Biochemist: What are the two sequences?

Structural biologist: The target is a PPOX class F420-dependent oxidoreductase from Chloroflexota: MADPWASLKGAKYISLTTFRKNGTPVPTPVWFAELDSRVVVYTLDNSGKIKRIRNNAHVELAASDARGTIQGPKLQGSASIIPAGQAQRLEAALNRKYPWKRLFNLFARIRRTPRVYLDISSAS

The starting nanobody, numbered sequentially along its chain, is: QVQLQESGGGLVQAGSSLRLACAATGSLSSLYAMGWYRQAPGKQRGMVAIILRSGRTFYADSVKGRFTISRDNAKNTVYLQMNSLKPEDTATYYCHAVRNLNEDSFEAFEFYWGQGTQVTVSS

Predicted starting complex, target first:
């Protein structure tokens, strides 16, 4: 059984593409971690990617650099939105991979919008 | 890309002051925070002071009241005024900058480090 996320090993960022209603792709570079053969990403509940995912759960991902330059094959996935209160394991996986994230969680507390997590399964 | 150049380190006696400067060049419009970290031999690198783009500041407990971080936006330079220096302040001081990749979302950051400047405080 091949690992559907094998091309993401060692990558610091992915380009996560969500889609508008008219099919227009919207790629953004994001931090990610792997957990139980899933890809996890966090964002804010009011972000554009959350609006798009609520309409269309299909996403694409590829390894990328910080500027969004693609460094691997485009992979297909299906995203589920997990509220922060139910996402402790997802948050822990991201914190293990990005130790500096805890420092910037303090800065994010100024925002009043709830944080949410994406749990992305392979859609081969 | 962002490049960071520290200056102002040196050898001083306890009780003295030093002012560190960190000049930033490159793609600066997306910088969210700049700051200073330090590392003594055998220790982990630790936060000293951070200043956000908003101007809000944070300090390690060990330096509160003695160190002041400030920023000159016209010069793209961050300063660390270090007063009442103690031997335990001896370390390599690193300038640090944080770029927010997706403004207003906090989904990913890119980190930059200077080469470091040595501060040595003798008793």
């Amino acid at each position: 059984m091949a690992d559907p996320w094998a091309s993401l090993k060692g990558a610091k960022y992915i380009s996560l593409t969500t889609f508008r209603k008219n099919g227009t792709p919207v790629p953004t570079p994001v931090w990610f971690a792997e957990l139980d053969s899933r890809v996890v990403v966090y964002t804010l509940d009011n972000s554009g990617k959350i609006k798009r995912i609520r309409n269309n759960a299909h996403v694409e991902l590829a390894a990328s650099d910080a500027r969004g330059t693609i460094q691997g094959p485009k992979l297909q996935g299906s995203a589920s939105i997990i509220p922060a209160g139910q996402a402790q394991r997802l948050e822990a996986a991201l914190n293990r991979k990005y130790p500096w994230k805890r420092l910037f969680n303090l800065f994010a507390r100024i925002r009043r919008t709830p944080r949410v997590y994406l749990d992305i399964s392979s859609a081969s | 890309q962002v490049q960071l150049q520290e200056s102002g380190g040196g050898l001083v006696q306890a009780g003295s002051s030093l002012r560190l400067a960190c000049a930033a060049t490159g793609s600066l419009s997306s910088l969210y925070a700049m700051g200073w970290y330090r590392q003594a031999p055998g220790k982990q690198r630790g936060m000293v002071a951070i200043i956000l783009r908003s101007g809000r500041t944070f300090y390690a407990d060990s330096v509160k009241g003695r160190f002041t971080i400030s920023r000159d936006n016209a010069k793209n330079t961050v300063y660390l005024q270090m007063n009442s220096l103690k031997p335990e302040d001896t370390a390599t001081y690193y300038c640090h900058a944080v770029r927010n990749l997706n403004e207003d979302s906090f989904e990913a950051f890119e980190f930059y480090w200077g080469q470091g400047t040595q501060v040595t405080v003798s008793s």

Biochemist: And the site?

Structural biologist: The target offers a largely hydrophobic helical face, including Trp100, Phe104 and Phe107, beside strands carrying Pro29, Val30 and Thr43. Its Lys49, Arg67 and Arg111 add positive charge. The nanobody's CDR3 runs along the strands and reaches the helical face, which CDR1 and CDR2 also touch. All structures and binding effects here are computed, not measured.

Biochemist: What happens with nanobody swaps Arg56→Leu and Phe58→Val in CDR2, plus Phe106→Tyr in CDR3?

Structural biologist: This mutant is predicted to bind far better and becomes the running best. Leu56 rests against target Ile110 and Arg111, plausibly easing repulsion between arginines, while Val58 keeps contact with target Phe107. Position 106 moves from target Arg111 to Leu44 and Phe104, its backbone hydrogen-bonding to target Tyr42. No single swap can take the credit.

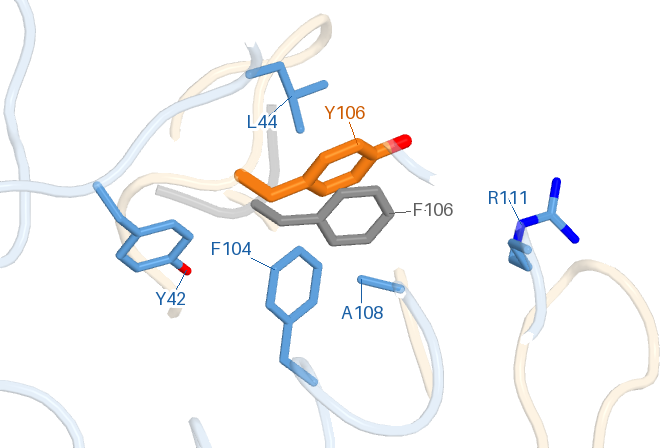
Phe106→Tyr near target Tyr42, Leu44, Phe104 and Arg111, with the old side chain gray, the new one orange and target residues blue. The close-ups each come from a single predicted structure, whose polar contacts are dashed; the description keeps to bonds found in a majority of the models.

Biochemist: Building on that, Asn102→Tyr and Phe111→Trp in CDR3?

Structural biologist: The mutant ranks far lower, with no reliable pose. Asn102 hydrogen-bonds to the backbone of target Pro29, and Phe111 lies against target Trp31 and Trp100. Larger rings may not fit.

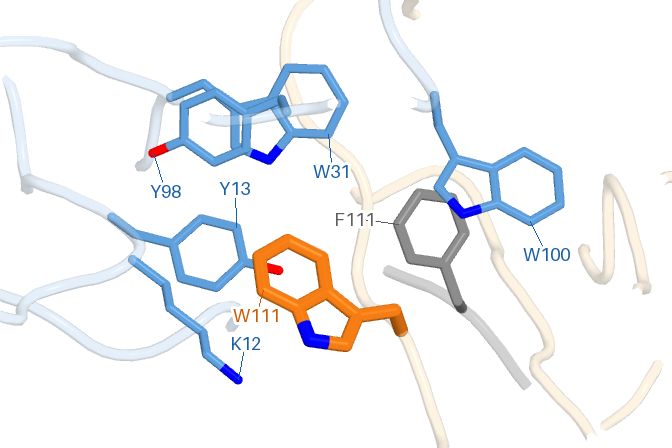
Phe111→Trp near target Tyr13, Trp31 and Trp100.

Biochemist: Ala33→Ile in CDR1, with Asn102→Asp and Phe109→Leu in CDR3?

Structural biologist: The predicted effect is strongly negative, and the placement is uncertain. Ala33 only grazes target Trp100, but Phe109 nestles among target Trp31, Trp100 and Phe104. Leucine may fill that space poorly, and aspartate lacks asparagine's hydrogen-bond donor.

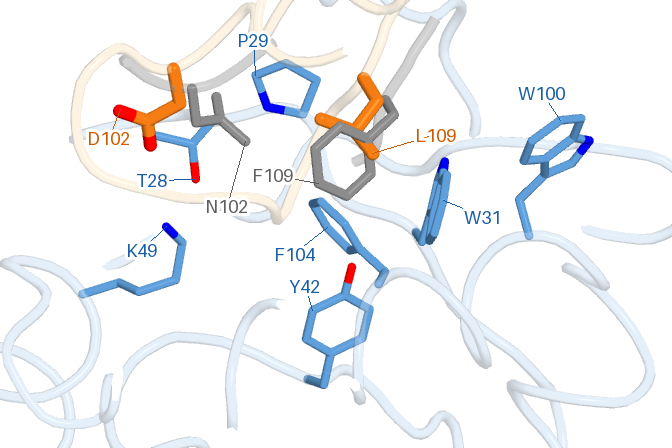
Phe109→Leu and Asn102→Asp near target Pro29, Trp31, Trp100 and Phe104.

Biochemist: Leu52→Phe in CDR2, together with Asn102→Tyr?

Structural biologist: These are heavily disfavored by the calculation, which finds no convincing complex. Leu52 normally touches target Phe107. Every mutant replacing Asn102 fares badly, suggesting its hydrogen bond matters, though it never changes alone.

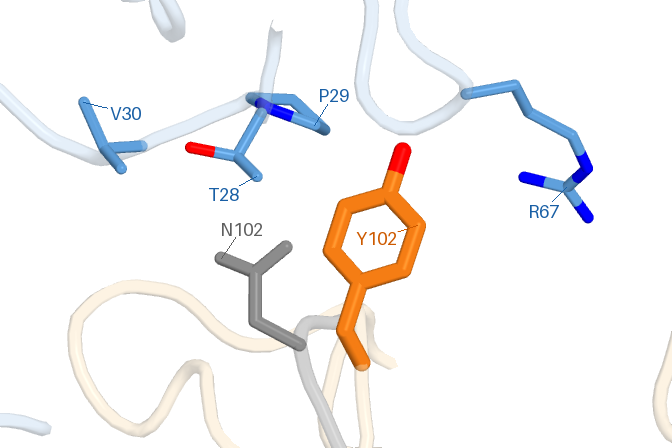
Asn102→Tyr near target Thr28, Pro29 and Val30.

Biochemist: Tyr32→Lys in CDR1, with Arg99→Leu and Leu101→Tyr in CDR3?

Structural biologist: They are predicted to impair binding, and the pose shifts. Lys32 gives up the tyrosine's contacts with target Trp100 and Phe104. Tyr101 leaves target Tyr13 and Pro29, keeping Ala66 and reaching Arg67. Position 99 has no consistent partner either way, so lost hydrophobic packing seems the likelier cause.

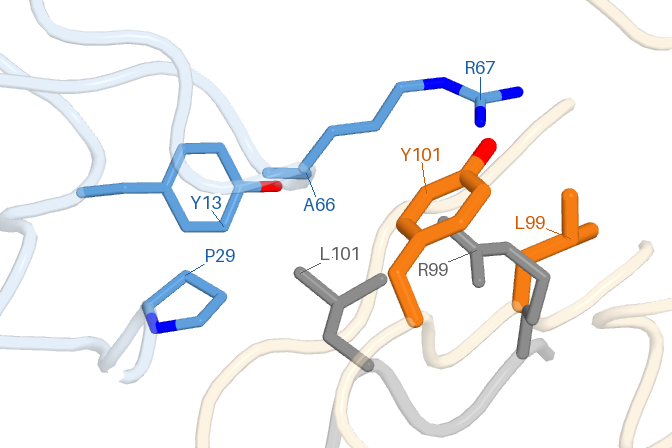
Leu101→Tyr and Arg99→Leu near target Tyr13, Pro29, Ala66 and Arg67.

Biochemist: Ser105→Tyr alone, in CDR3?

Structural biologist: It ranks lower. The serine merely brushes the target, whereas tyrosine meets target Asn46 and Ser47. However, nanobody Tyr106 loses its backbone hydrogen bond to target Tyr42, so the bulk may disturb the loop.

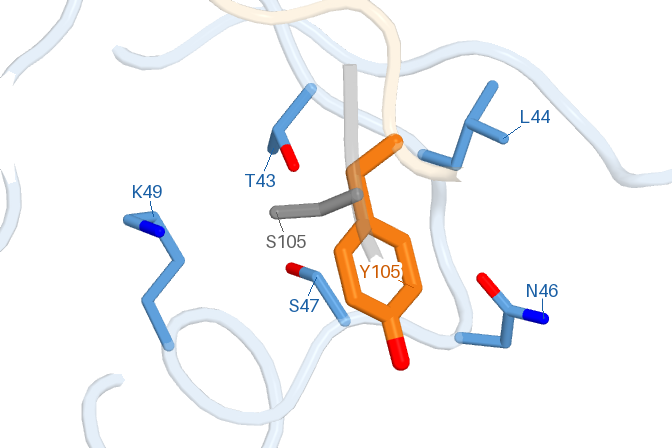
Ser105→Tyr near target Asn46, Ser47 and Lys49.

Biochemist: Glu107→Phe, Ala108→Trp and Phe111→Gln, all in CDR3?

Structural biologist: Predicted binding is far worse, with no dependable pose. Glu107 forms a salt bridge with target Lys49 and a hydrogen bond with Thr43, which phenylalanine's ring cannot replace. Ala108 sits against target Tyr13, Val30 and Trp31, probably too snugly for tryptophan. The part played by Gln111 is unclear.

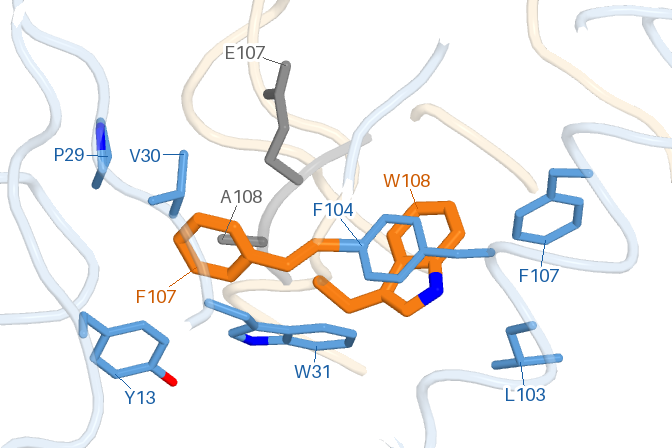
Glu107→Phe and Ala108→Trp near target Tyr13, Val30 and Trp31.

Biochemist: Val58→Tyr, with Tyr106→Phe?

Structural biologist: The calculation strongly disfavors the pair. Tyr58 adds contact with target Leu106, but Phe106 trades target Phe104 for Arg111 and loses the backbone bond to Tyr42. This resembles the starting arrangement, hinting that one or both of the earlier swaps here matter.

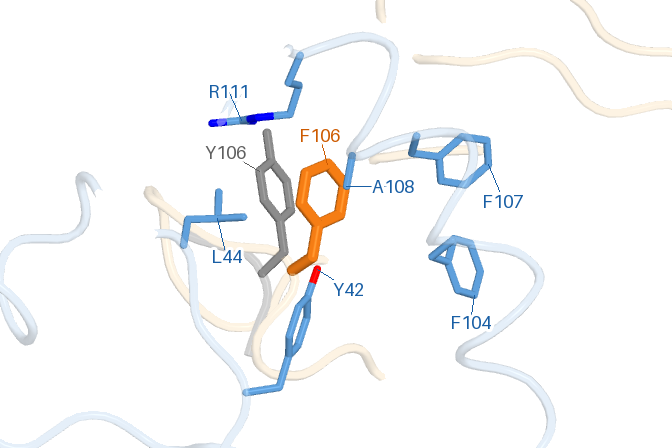
Tyr106→Phe near target Tyr42, Leu44, Phe104 and Arg111.

Biochemist: Just Val58→Ile?

Structural biologist: That mutant is predicted to bind worse. Both side chains touch target Phe107, but nanobody Ile50 loses that contact, and Tyr106 exchanges its bond to target Tyr42 for one to Arg111. Space may be tight, though the contacts give no clear explanation.

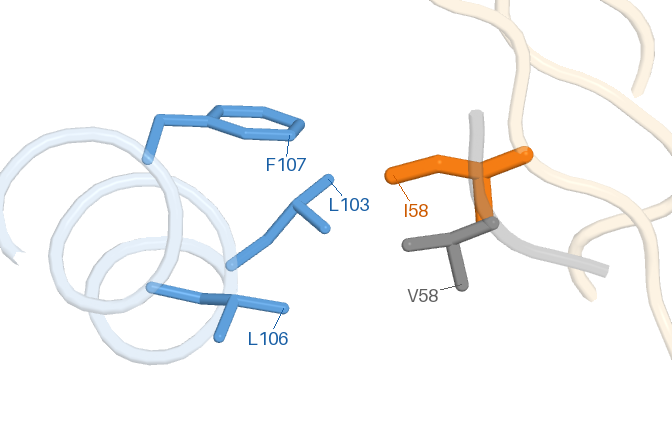
Val58→Ile near target Leu103, Leu106 and Phe107.

Biochemist: Glu107→Met and Phe109→Val?

Structural biologist: They rank far lower, and the nanobody cannot be placed with confidence. Methionine removes the charge facing target Lys49, while valine probably leaves a gap among the target's aromatic rings.

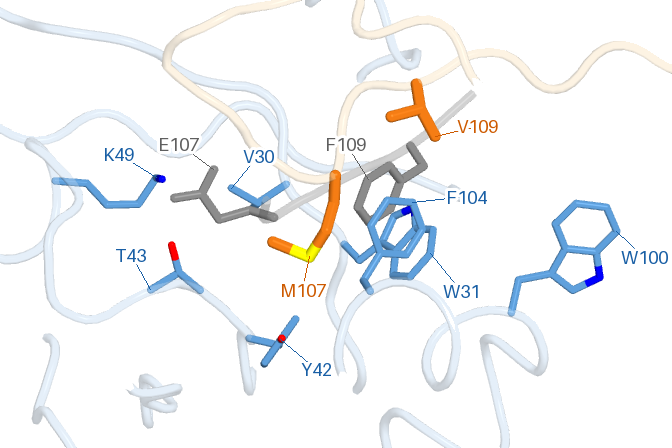
Glu107→Met and Phe109→Val near target Trp31, Thr43, Lys49 and Phe104.

Biochemist: Glu107→Leu and Glu110→Tyr in CDR3?

Structural biologist: The predicted effect is sharply negative, with no trustworthy pose. The glutamates pair with target Lys49 and Arg67 respectively, and neither replacement can form a salt bridge.

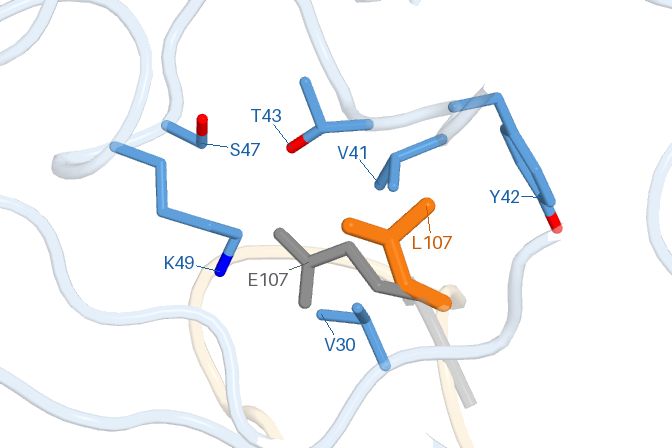
Glu107→Leu near target Val30, Thr43 and Lys49.

Biochemist: Leu101→Gly by itself?

Structural biologist: It is predicted to impair binding severely, leaving the pose unresolved. Leucine covers target Tyr13, Pro29 and Ala66. Glycine removes that packing and may also loosen the loop.

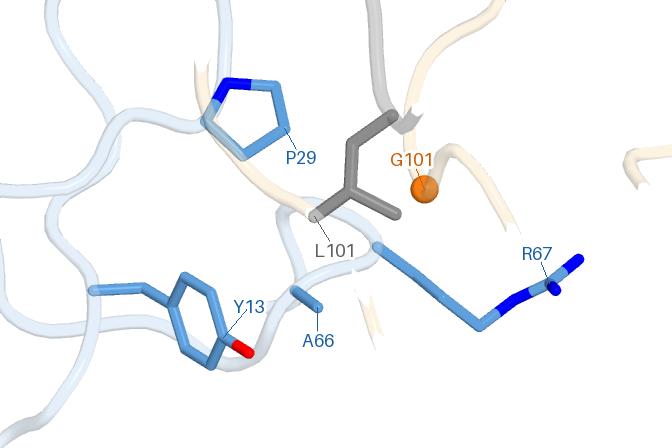
Leu101→Gly near target Tyr13, Pro29 and Ala66.

Biochemist: What about Glu107→Asp?

Structural biologist: It is predicted to improve binding, and this mutant becomes the running best. Aspartate keeps the salt bridge to target Lys49, the hydrogen bond to Thr43 and the backbone pairing with Trp31, and adds contact with Tyr42. Nanobody Asp104 and Ser105 gain hydrogen bonds to the target's Gly48 backbone and Lys49, respectively. The shorter acid may seat the loop more closely.

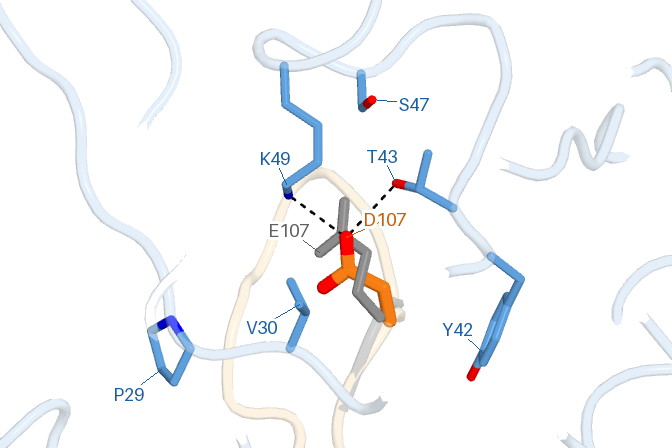
Glu107→Asp near target Val30, Tyr42, Thr43 and Lys49.

Biochemist: From there, Val98→Met in CDR3?

Structural biologist: The mutant ranks lower. Valine touches target Trp100, whereas methionine reaches target Phe104 and Phe107. Nanobody Tyr32 loses its hold on target Trp100 and Phe104, so the longer chain may displace a useful neighbor.

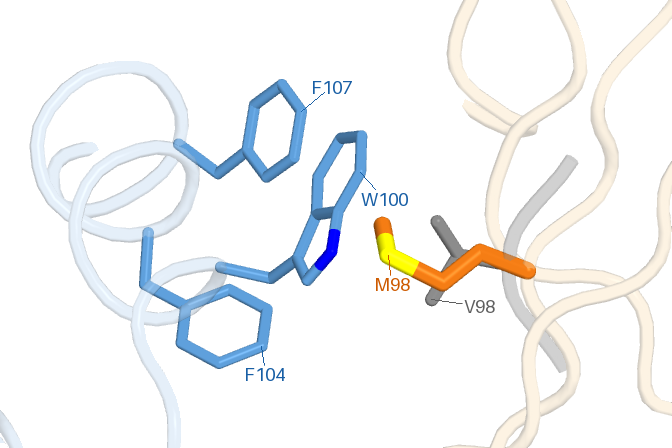
Val98→Met near target Trp100, Phe104 and Phe107.

Biochemist: Ile50→Trp in CDR2, with Ser105→Asp and Asp107→Ala?

Structural biologist: This combination is predicted to bind far worse. Trp50 spreads over the helical face that isoleucine only skims, and Asp105 takes over the salt bridge to target Lys49. Ala107 keeps the backbone pairing but loses its links to target Thr43 and Lys49. Moving the acid may not substitute for having it at 107, though tryptophan could also be responsible.

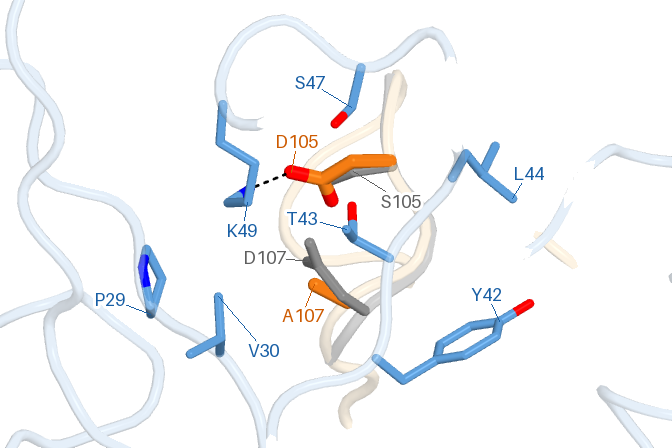
Asp107→Ala and Ser105→Asp near target Val30, Thr43 and Lys49.

Biochemist: And Ser105→Tyr, now alongside Asp107?

Structural biologist: The calculation disfavors it here too. Tyrosine trades serine's hydrogen bond to target Lys49 for contact with Ser47, and nanobody Asp104 loses its bond to target Gly48. Again, bulk seems to unsettle the loop.

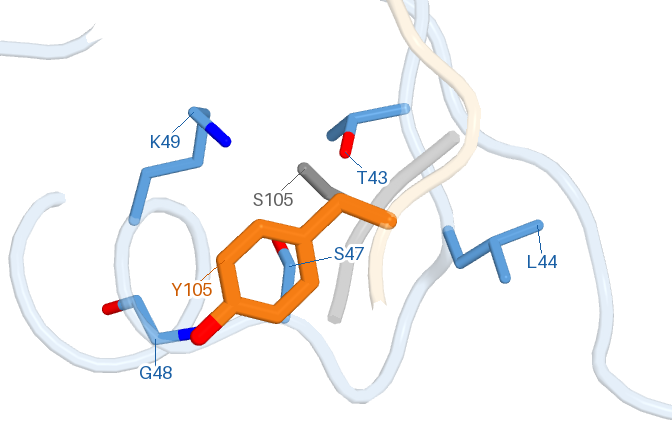
Ser105→Tyr near target Ser47, Gly48 and Lys49.

Biochemist: Asp107→Asn and Glu110→Leu?

Structural biologist: The mutant ranks far lower, and no credible pose emerges. Asparagine preserves the shape but not the charge facing target Lys49, suggesting that charge matters. Glu110, which touches target Ala66, is neutralized too, so the cause isn't isolated.

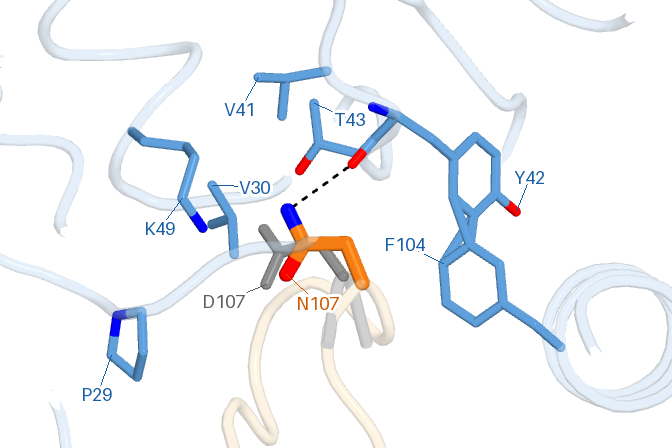
Asp107→Asn near target Val30, Thr43 and Lys49.

Biochemist: Ser54→Asp in CDR2, with Phe111→Gln?

Structural biologist: The predicted effect is positive, making this the running best. Ser54 has no regular partner, while Asp54 forms a salt bridge with target Arg111. Gln111 lets go of target Trp31 but stays against Trp100. The new charge pair is a plausible reason, although neither swap appears alone.

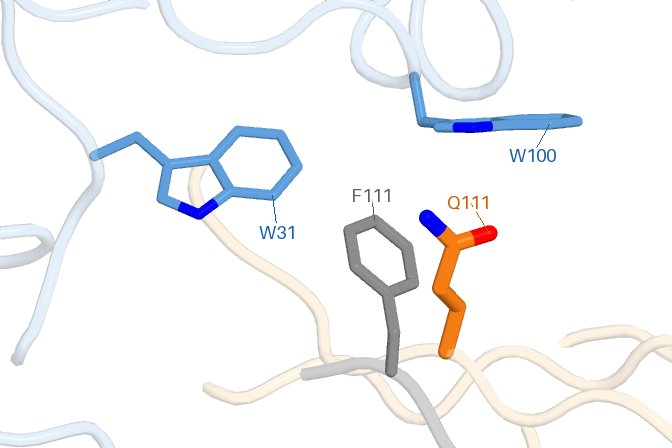
Phe111→Gln near target Trp31 and Trp100.

Biochemist: Which design is best overall?

Structural biologist: That one, carrying Ser54→Asp, Arg56→Leu, Phe58→Val, Phe106→Tyr, Glu107→Asp and Phe111→Gln. It ranks far higher than the start, with a confidently modelled interface: QVQLQESGGGLVQAGSSLRLACAATGSLSSLYAMGWYRQAPGKQRGMVAIILRDGLTVYADSVKGRFTISRDNAKNTVYLQMNSLKPEDTATYYCHAVRNLNEDSYDAFEQYWGQGTQVTVSS

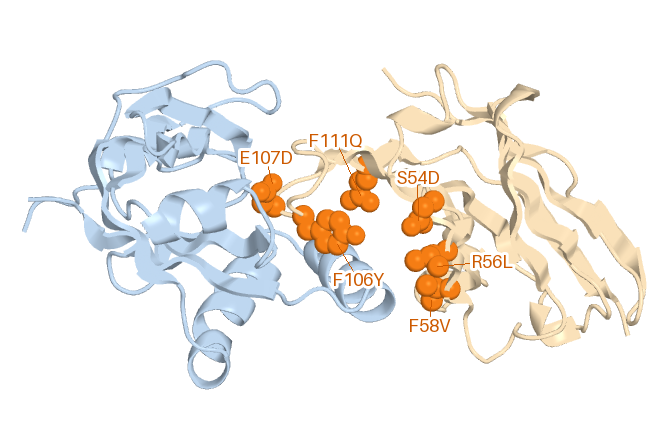
The whole final complex, with the target pale blue, the nanobody pale orange and side chains differing from the start as orange spheres.

Biochemist: So what does this target want from a binder?

Structural biologist: The predictions favor a closely fitted CDR3. It has an acid at 107, preferably aspartate, facing target Lys49 and Thr43, and leucine at 101 covering target Tyr13, Pro29 and Ala66. Evidence from combined swaps also supports keeping Asn102 on the target backbone, a small Ala108, and aromatic Tyr106 and Phe109 against the helical face. On that face, the favored design also uses Tyr32 and compact valine at 58, with Asp54 and Leu56 meeting target Arg111.

The predictions disfavor neutralizing position 107, stripping the side chain from 101, putting tyrosine at 105, or enlarging the valines at 58 and 98. Extra bulk often adds a contact while costing its neighbors theirs.